This site is awkward because it asks for several kinds of chemistry at once. A binder has to cover greasy side chains and a tryptophan, yet right beside them lie an arginine, a glutamate, and polar groups, including stretches of backbone, that can hydrogen-bond. Too much charge is costly over the greasy parts, and too much grease wastes the polar ones.

The target is an HTH deoR-type domain-containing protein from Enterobacteriaceae, and the binder is a 79-residue minibinder.

Target sequence: MYKSGRLSRLSGRQVTLLNITLAEPSKKYSTAGVAEALGVSDNTARNDLRTLARENLLTEISENDLKTVFKVSWDLN

Starting binder: SEEEIEELVEEIKEIIDELFPDENIRQVLYNILRNLPKSKDPKKALKALREIKKIIEEYDKSGDPTEVIKLAFDVVPKN

Predicted starting complex, target first:
Amino acid sequence: MYKSGRLSRLSGRQVTLLNITLAEPSKKYSTAGVAEALGVSDNTARNDLRTLARENLLTEISENDLKTVFKVSWDLN
Amino acid sequence: SEEEIEELVEEIKEIIDELFPDENIRQVLYNILRNLPKSKDPKKALKALREIKKIIEEYDKSGDPTEVIKLAFDVVPKN
């Protein structure tokens, strides 16, 4: 049984981020773009993105050595 | 069928409206519903919609609504 404890709960900001990504689910999101969109530091945006990826809601993608982006984790094709 | 999918989507949206007072939570659930019919496999979309309806109907308002989001996402086909 999965327990919905405090560690598994999404914050309101993380839910907002998920809404942004679901509005354009084929789009890839950078940490800097998310930080700007949410009005938070790069570190906060990175932590939110990694939390959503840990929960399998986003997929982390390495486009090259210098760029990591995220997209919604689902197959609609 | 496409008509069956559309009818089920609308039914689930009505249930969401009754059970989830937080607009951010509702919008996530609506966005999941909006994207499922775009699947090239309508049987998978319909199966996922039926599972989402059950998850939402079983939601206890005293519980964590973000758990509903996670459960719904688990039934969506993934890459």
């Amino acid at each position: 049984m999965y327990k919905s404890g405090r560690l598994s709960r999404l914050s309101g900001r993380q839910v907002t981020l998920l809404n942004i990504t679901l509005a354009e689910p084929s789009k890839k999101y950078s940490t800097a773009g998310v930080a700007e969109a949410l009005g938070v530091s790069d570190n906060t945006a990175r932590n939110d993105l990694r939390t959503l990826a840990r929960e399998n809601l986003l997929t982390e993608i390495s486009e090259n050595d210098l760029k990591t982006v995220f997209k919604v984790s689902w197959d609609l094709n | 069928s496409e008509e069956e999918i559309e009818e089920l989507v609308e039914e689930i949206k009505e249930i969401i409206d009754e059970l989830f007072p937080d607009e951010n939570i509702r919008q996530v659930l609506y966005n999941i519903l909006r994207n499922l019919p775009k699947s090239k496999d309508p049987k998978k979309a319909l199966k996922a919609l039926r599972e989402i309806k059950k998850i939402i109907e079983e939601y206890d308002k005293s519980g964590d609504p973000t758990e509903v989001i996670k459960l719904a996402f688990d039934v969506v086909p993934k890459n």

Everything below, structures and outcomes alike, was computed; nothing was measured at the bench, so read it as prediction.

In the starting model, two binder helices did most of the work. On helix 2, N24, I25, V28, N31 and N35 ran along the target's V15, N19 and L22. On helix 4, T66, K70 and F73 covered L10, E55 and the patch around L57, V72 and W74. D64, in the loop before helix 4, paired with the target's R9. Each variant below was built on the best design so far, so try guessing each result before reading on.

## Q27→V + D64→F

Q27, on helix 2, packed against the target's N19. D64 made a salt bridge with the target's R9. The variant made both positions nonpolar.

Versus the best design so far, this variant was predicted to bind far worse, so the starting design stayed in place. The model gave no trustworthy placement, so there are no new contacts to read. Losing the negative charge opposite R9 is a plausible contributor, but the two changes can't be separated.

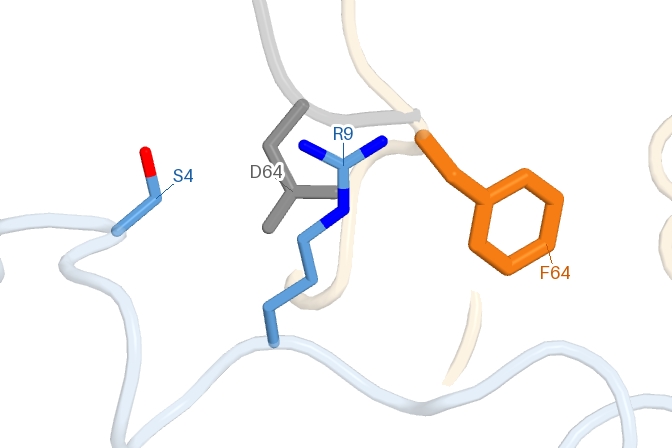
D64→F laid onto the earlier design's pose, near target residues S4 and R9; in this and later close-ups the old side chain is gray, the new one orange and the target's residues blue. Throughout, dashed lines are the polar contacts of just the one model drawn; the discussion ignores those that don't recur across predictions.

## K38→P + K70→R

K38, in the loop after helix 2, only grazed the target's L76. K70, on helix 4, formed a salt bridge with E55, hydrogen-bonded to the backbone of S8 and packed on L10.

With both changes made, recognition of the target was predicted to deteriorate, and the variant was dropped. R70 kept the salt bridge to E55 but lost the S8 bond and lay against L7 instead. Keeping the charge evidently didn't preserve the rest of the lysine's contacts, though P38 may share the blame.

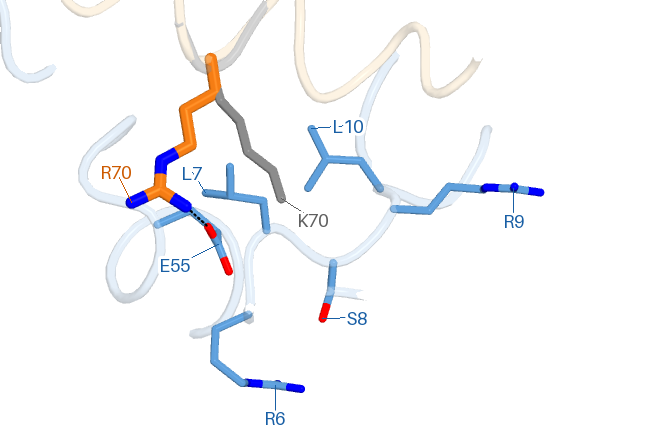
K70→R, with target residues R6, L7, S8, R9, L10 and E55.

## E67→D

E67, on helix 4, sat at the edge of the interface, just brushing the target's Y2, S4 and S8. The change kept the negative charge on a shorter side chain.

Predicted effect on affinity: about none, and the best design so far stayed as it was. D67 had no steady contact with the target. Nearby, T66 lost its bond to the backbone of L10 while F73 picked up L18. A residue that touched so little probably had little to lose.

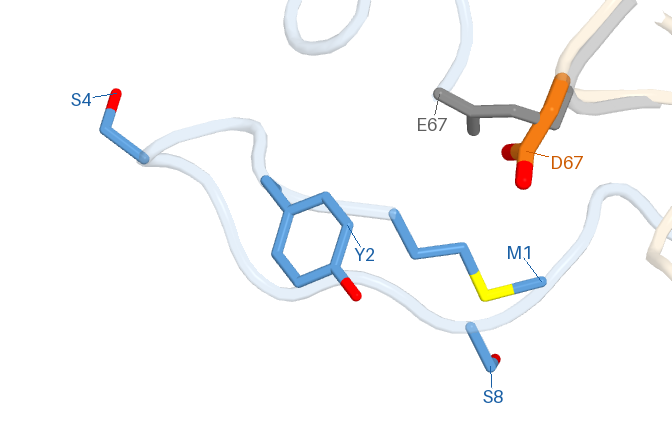
E67→D, with target residues M1, Y2, S4 and S8.

## N35→L

N35, near the end of helix 2, hydrogen-bonded to the backbone of the target's L22 and packed on W74. Leucine gives up that bond for a nonpolar side chain.

In silico, the variant's affinity improved over the best design so far, and L35 was carried forward. It packed on P25, W74 and L76. The binder's L36 also reached W74, F73 reached L18, and D74 formed a salt bridge with the target's R6. Greasy contact with this nonpolar surface likely outweighed the lost hydrogen bond.

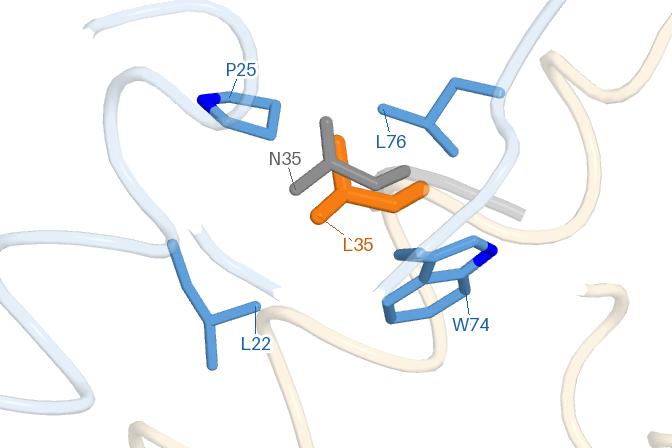
N35→L, with target residues L22, P25, W74 and L76.

## L35→A

This change trimmed the new leucine, which was packing on P25, W74 and L76, down to a single methyl group.

Carrying A35, the binder was predicted to be severely impaired in binding in relation to the best design so far, so L35 stayed. Alanine still touched W74 and L76 but no longer P25. Contacts elsewhere went too: R34 to the backbone of L22, L36 to W74, and F73 to L18. With only one change made, the inference is fairly clean: this spot needs bulk as well as a nonpolar character.

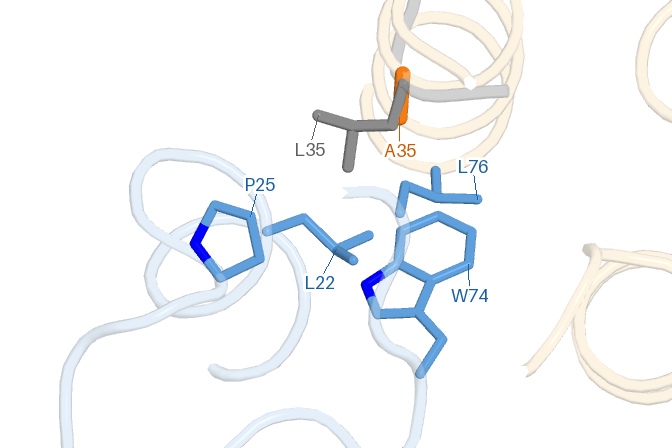
L35→A, with target residues L22, P25, W74 and L76.

## K70→V + P77→R

K70 still had its salt bridge to E55, its bond to the backbone of S8 and its packing on L10. P77, at the far end of helix 4, made a backbone-to-backbone bond with the target's D75.

Versus the best design so far, this variant was predicted to bind better, and both changes were kept. V70 packed on R9 and E55, R77 packed on W74, and the whole binder shifted its pose. D64 now touched S8, and T66 bonded to the backbone of R9. Valine may suit position 70 because it has no charge to strip of water, but R77 and the shift could matter just as much.

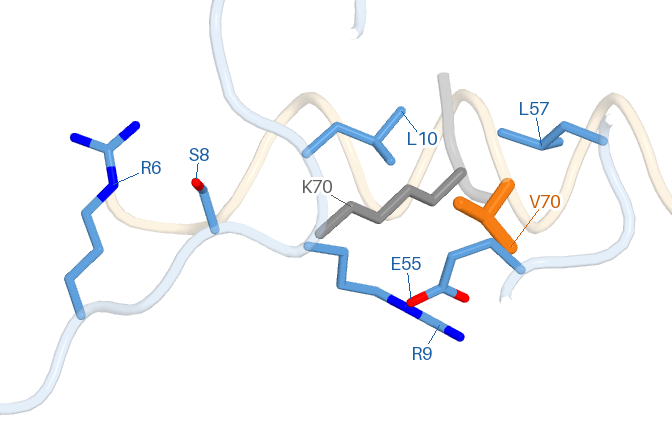
K70→V, with target residues R6, S8, R9, L10, E55 and L57.

## I32→L + E67→K

I32, on helix 2, packed on the target's W74. After the shift, E67 packed on R9. The second change reversed its charge.

With these changes in place, recognition of the target was expected to deteriorate, and neither was kept. L32 held W74 and added L22, while K67 lost steady contact with the target. Since L32 lost nothing visible, the likelier problem is a positive lysine facing a positive arginine, though the pair was only tested together.

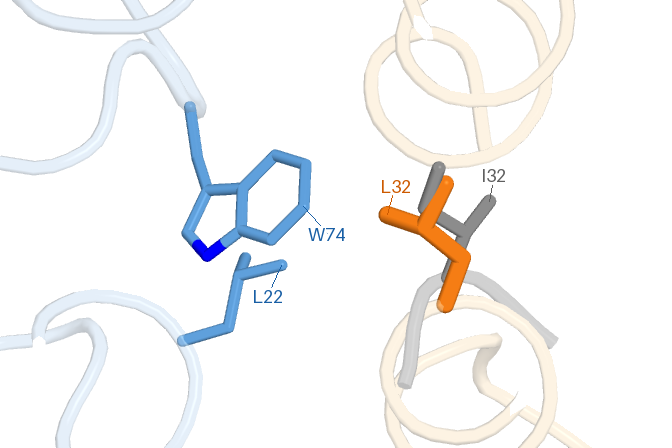
I32→L, with target residues L22 and W74.

## N31→K + L71→K

N31, on helix 2, hydrogen-bonded to the target's N19 and packed on L22. L71, on helix 4, had no steady contact with the target.

Predicted effect on affinity: beneficial, so both lysines were carried forward. K31 kept N19 and L22 and added A23, as a longer side chain might. K71 still touched nothing. Elsewhere, N24 bonded to the backbone of G12 and K40 packed on N77, while F73 traded W74 for S73. The extra reach of K31 is a reasonable explanation, but a contribution from K71 can't be excluded.

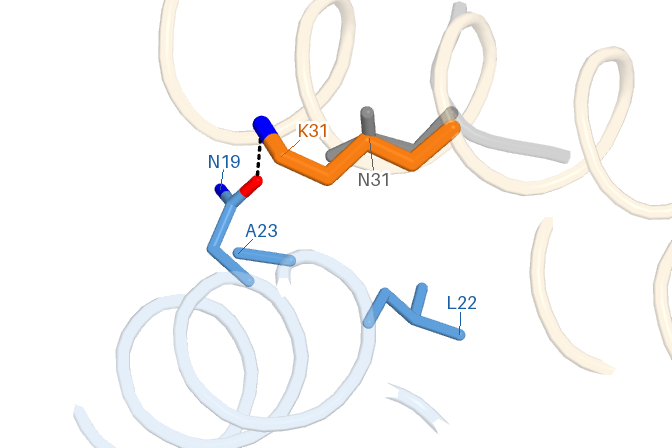
N31→K, with target residues N19, L22 and A23.

## Q27→K + I69→K

Q27 by now only brushed the target's N19. I69, on helix 4, packed on V15. Both became lysine.

In silico, the variant's affinity declined sharply relative to the best design so far, and it was discarded. No reliable pose came out, so the new contacts are unknown. Putting a charge where isoleucine had met a valine is the likelier fault, given how little Q27 was touching.

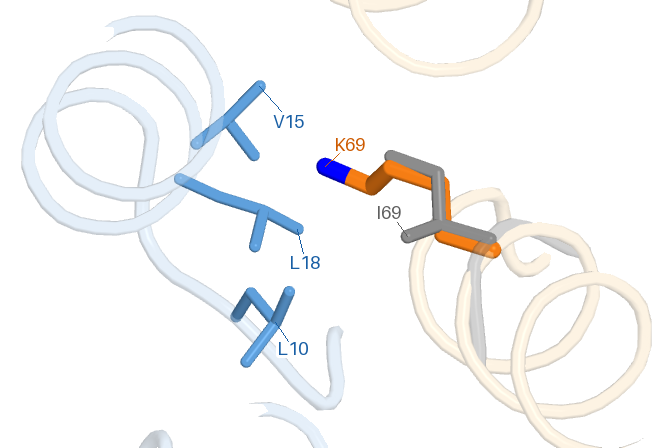
I69→K laid onto the earlier design's pose, with target residues L10, V15 and L18.

## N24→Q + L35→N

N24, on helix 2, was a busy residue: its side chain bonded to the backbone of G12 and to T16 and N19, it packed on V15, and its own backbone bonded to N19. L35 packed on P25 and W74; the second change restored the starting asparagine there.

Carrying both, the binder was predicted to be impaired in binding in relation to the best design so far, which stayed unchanged. Q24 kept T16 and the backbone bond to N19 but lost G12 and V15. N35 kept W74 and lost P25. Glutamine has the same amide as asparagine on a longer chain, so length probably matters at 24, while the loss of grease at 35 probably hurt as well.

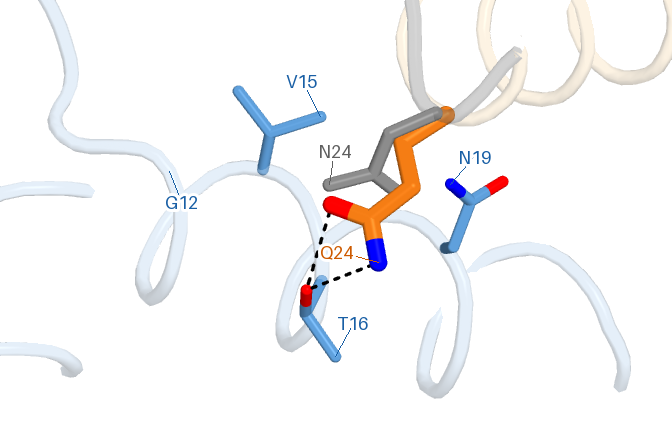
N24→Q, with target residues G12, V15, T16 and N19.

## V28→P + F73→K

V28, in helix 2, packed on L18 and N19, and its backbone bonded to N19. F73, on helix 4, packed on L57, V72 and S73.

Versus the best design so far, this variant was predicted to bind far worse, and it went no further. The model couldn't place it confidently. Proline tends to disrupt helices, and lysine puts a charge into a largely nonpolar patch; either could do the damage.

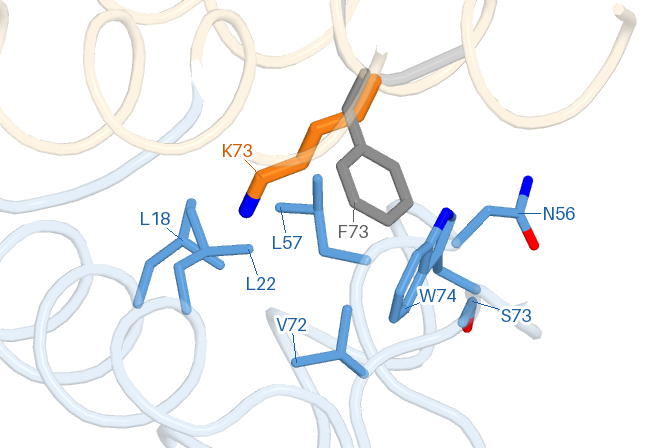
F73→K laid onto the earlier design's pose, with target residues L18, L22, N56, L57, V72, S73 and W74.

## I69→L

I69 packed on the target's V15. This change kept the residue nonpolar and the same size, altering only its branching.

With L69 in place, recognition of the target was predicted to deteriorate, so I69 stayed. L69 still packed on V15, but K40 lost N77 and F73 lost S73. The direct contact doesn't explain the drop; a slightly poorer fit is only a guess.

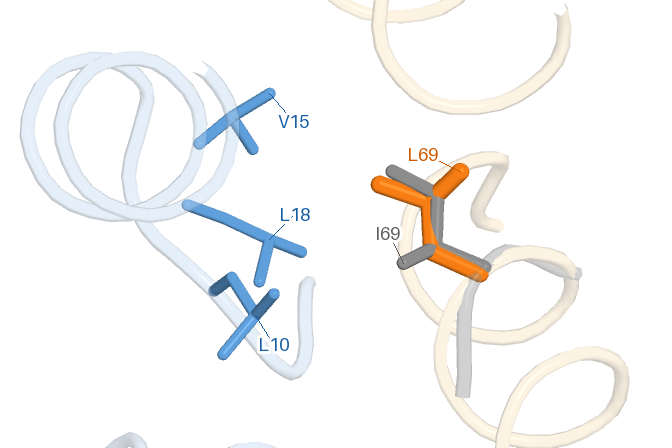
I69→L, with target residues L10, V15 and L18.

## V70→I

V70 packed on R9 and E55. Isoleucine adds one carbon.

Predicted effect on affinity: about none, and V70 was retained. I70 packed on the same two residues, so the extra carbon apparently found nothing new to do.

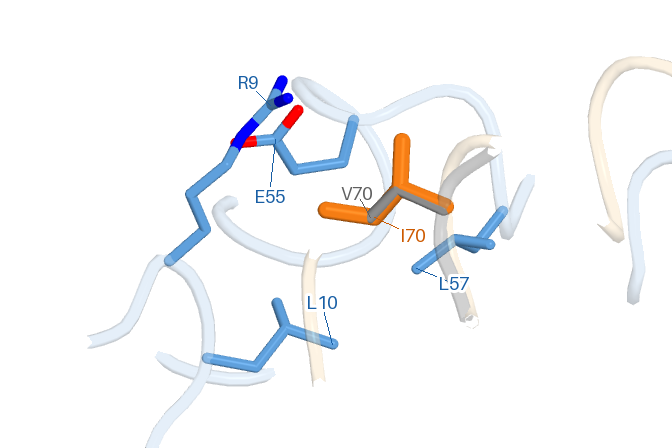
V70→I, with target residues R9, L10, E55 and L57.

## T66→I + F73→S

T66, at the start of helix 4, bonded to the backbone of R9 and L10 and packed on L10. F73 covered L57, V72 and S73.

In silico, the variant's affinity declined relative to the best design so far, and both original residues stayed. I66 packed on R9 and L10 but made no hydrogen bonds. S73 made one to W74 and lost all the packing. Small, polar serine is a poor stand-in for an aromatic ring here, though the change at 66 may have cost something too.

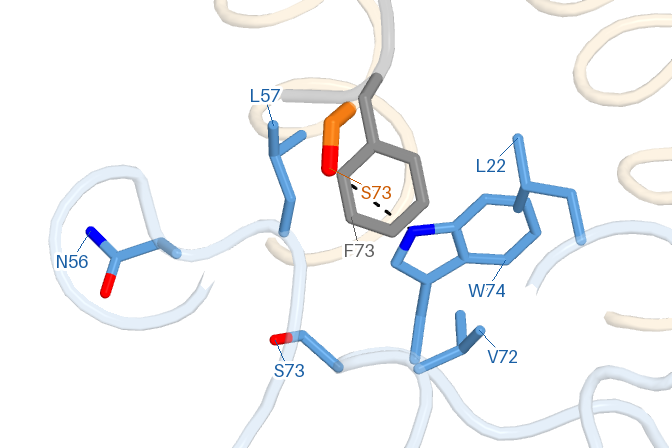
F73→S, with target residues L22, N56, L57, V72, S73 and W74.

## L35→F + F73→S

L35 packed on P25 and W74, and F73 on L57, V72 and S73. The variant put a ring in at one position and removed one at the other.

Carrying both changes, the binder was predicted to be impaired in binding in relation to the best design so far, so neither was adopted. F35 held W74 but not P25. S73 touched only W74, through a hydrogen bond and packing. The new ring evidently didn't make up for the one removed, but this says little about F35 by itself.

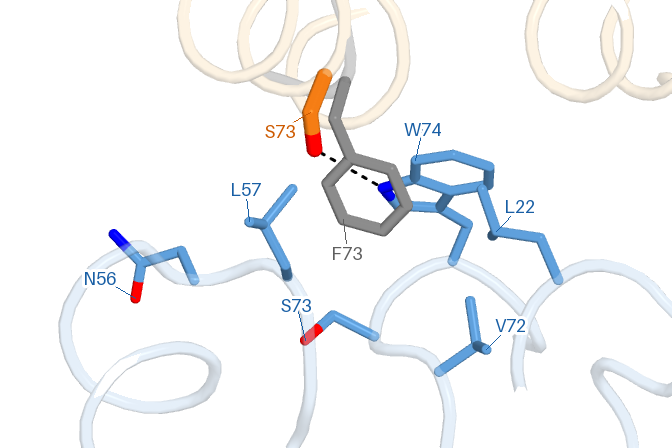
F73→S beside L35→F, with target residues L22, N56, L57, V72, S73 and W74.

## T66→M + E67→Q

T66 still bonded to the backbone of R9 and L10, and its neighbor E67 packed on R9.

Versus the best design so far, this variant was predicted to bind far worse, and it was set aside. M66 merely grazed L57, and Q67 had no steady contact. N24 also lost G12, V15 and its side-chain bond to T16. Methionine can't replace threonine's hydrogen bonds, and Q67 gives up a charge that suited R9; the two losses can't be weighed separately.

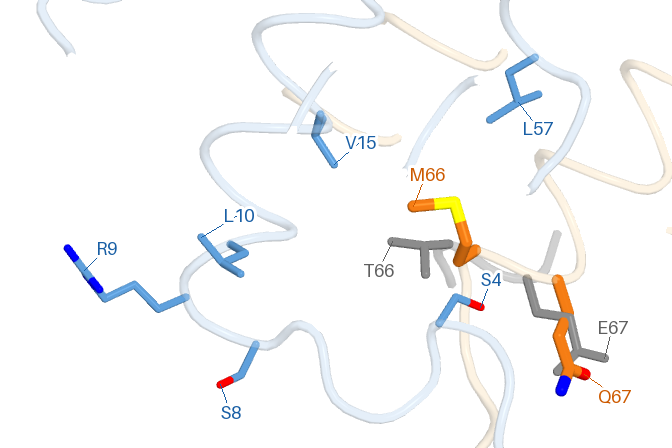
T66→M and E67→Q, with target residues S4, S8, R9, L10, V15 and L57.

## I25→R + V76→I

I25, on helix 2, packed on the target's V15. V76, on helix 4, just brushed W74.

With both made, recognition of the target was expected to deteriorate badly, and the best design so far held. R25 still lay on V15, and I76 now packed on W74, but I69 lost V15 and V70 lost E55. A charged arginine is a poor match for a valine, which makes it the likelier culprit.

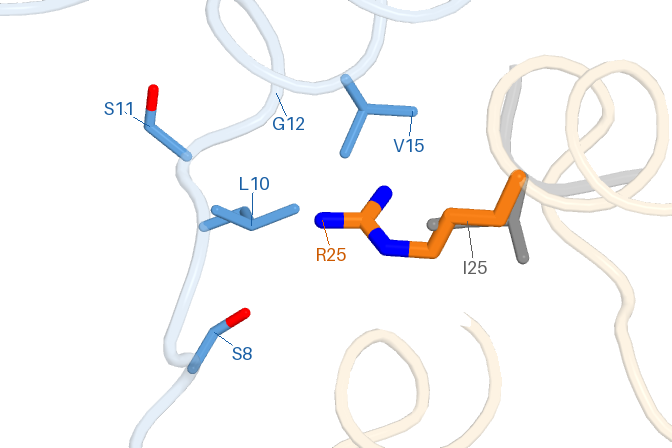
I25→R, with target residues S8, L10, S11, G12 and V15.

## D64→E + F73→L

D64 packed on S8 and bonded to the backbone of R9. F73 packed on L57, V72 and S73.

Predicted effect on affinity: strongly detrimental, so both original residues stayed. E64 packed on R9 but lost S8 and the backbone bond. L73 reached L18, L57 and W74 but left V72 and S73. Leucine is nonpolar but lacks the ring, and glutamate keeps the charge on a longer chain; which one hurt more is unresolved.

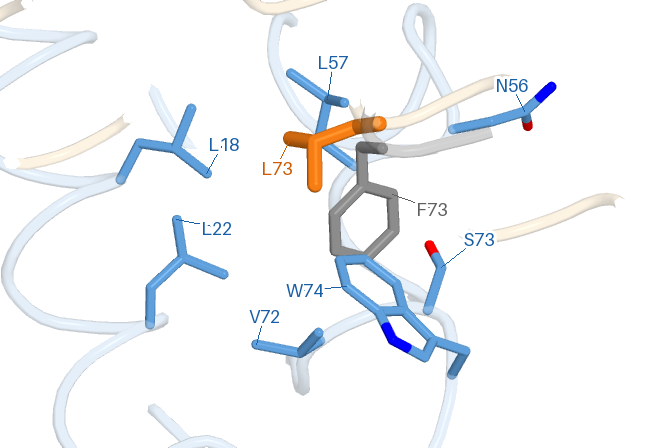
F73→L, with target residues L18, L22, N56, L57, V72, S73 and W74.

## Where it ended up

The overall best was the variant that introduced K31 and K71, built on L35, V70 and R77. It was predicted to bind far better than the starting design, with a confidently modelled interface.

Final binder: SEEEIEELVEEIKEIIDELFPDENIRQVLYKILRLLPKSKDPKKALKALREIKKIIEEYDKSGDPTEVIVKAFDVVRKN

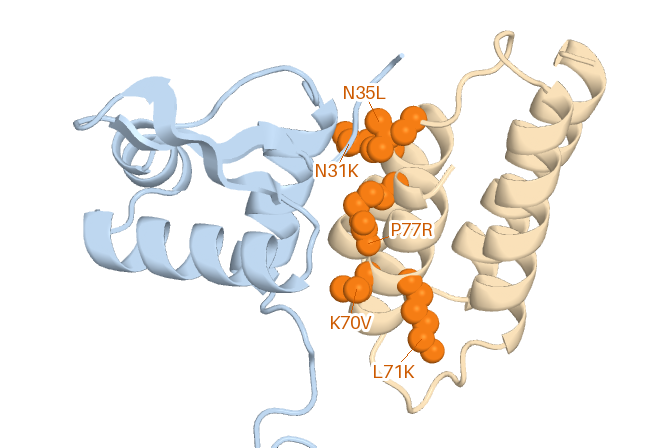
The whole final complex, target pale blue and binder pale orange, with the side chains that differ from the start as orange spheres.

## What this target wants from a binder

The predictions favor a nonpolar core with polar residues placed precisely around it. Position 35 has the clearest evidence: leucine beat asparagine, and alanine alone was far worse, so aim for a sizeable nonpolar side chain facing P25 and W74. Isoleucine is favored at 69 against V15, where even leucine scored worse. Keep 25 nonpolar too, though arginine was only tested there alongside another change. At 73, phenylalanine was never beaten: lysine, serine and leucine all came in losing pairs, so an aromatic ring is the sensible default. Position 70 accepts valine or isoleucine equally.

Among the polar positions, N24 and T66 hydrogen-bond to the target, and no replacement tried at either one helped. K31 appears useful for reaching past N19 to L22 and A23. Near R9, keep D64 and an acidic residue at 67; lysine there looks risky. What to avoid is charge against V15, proline within helix 2, and shrinking the side chains that cover the greasy patch. Where changes were made in pairs, treat these as leanings and test them one at a time.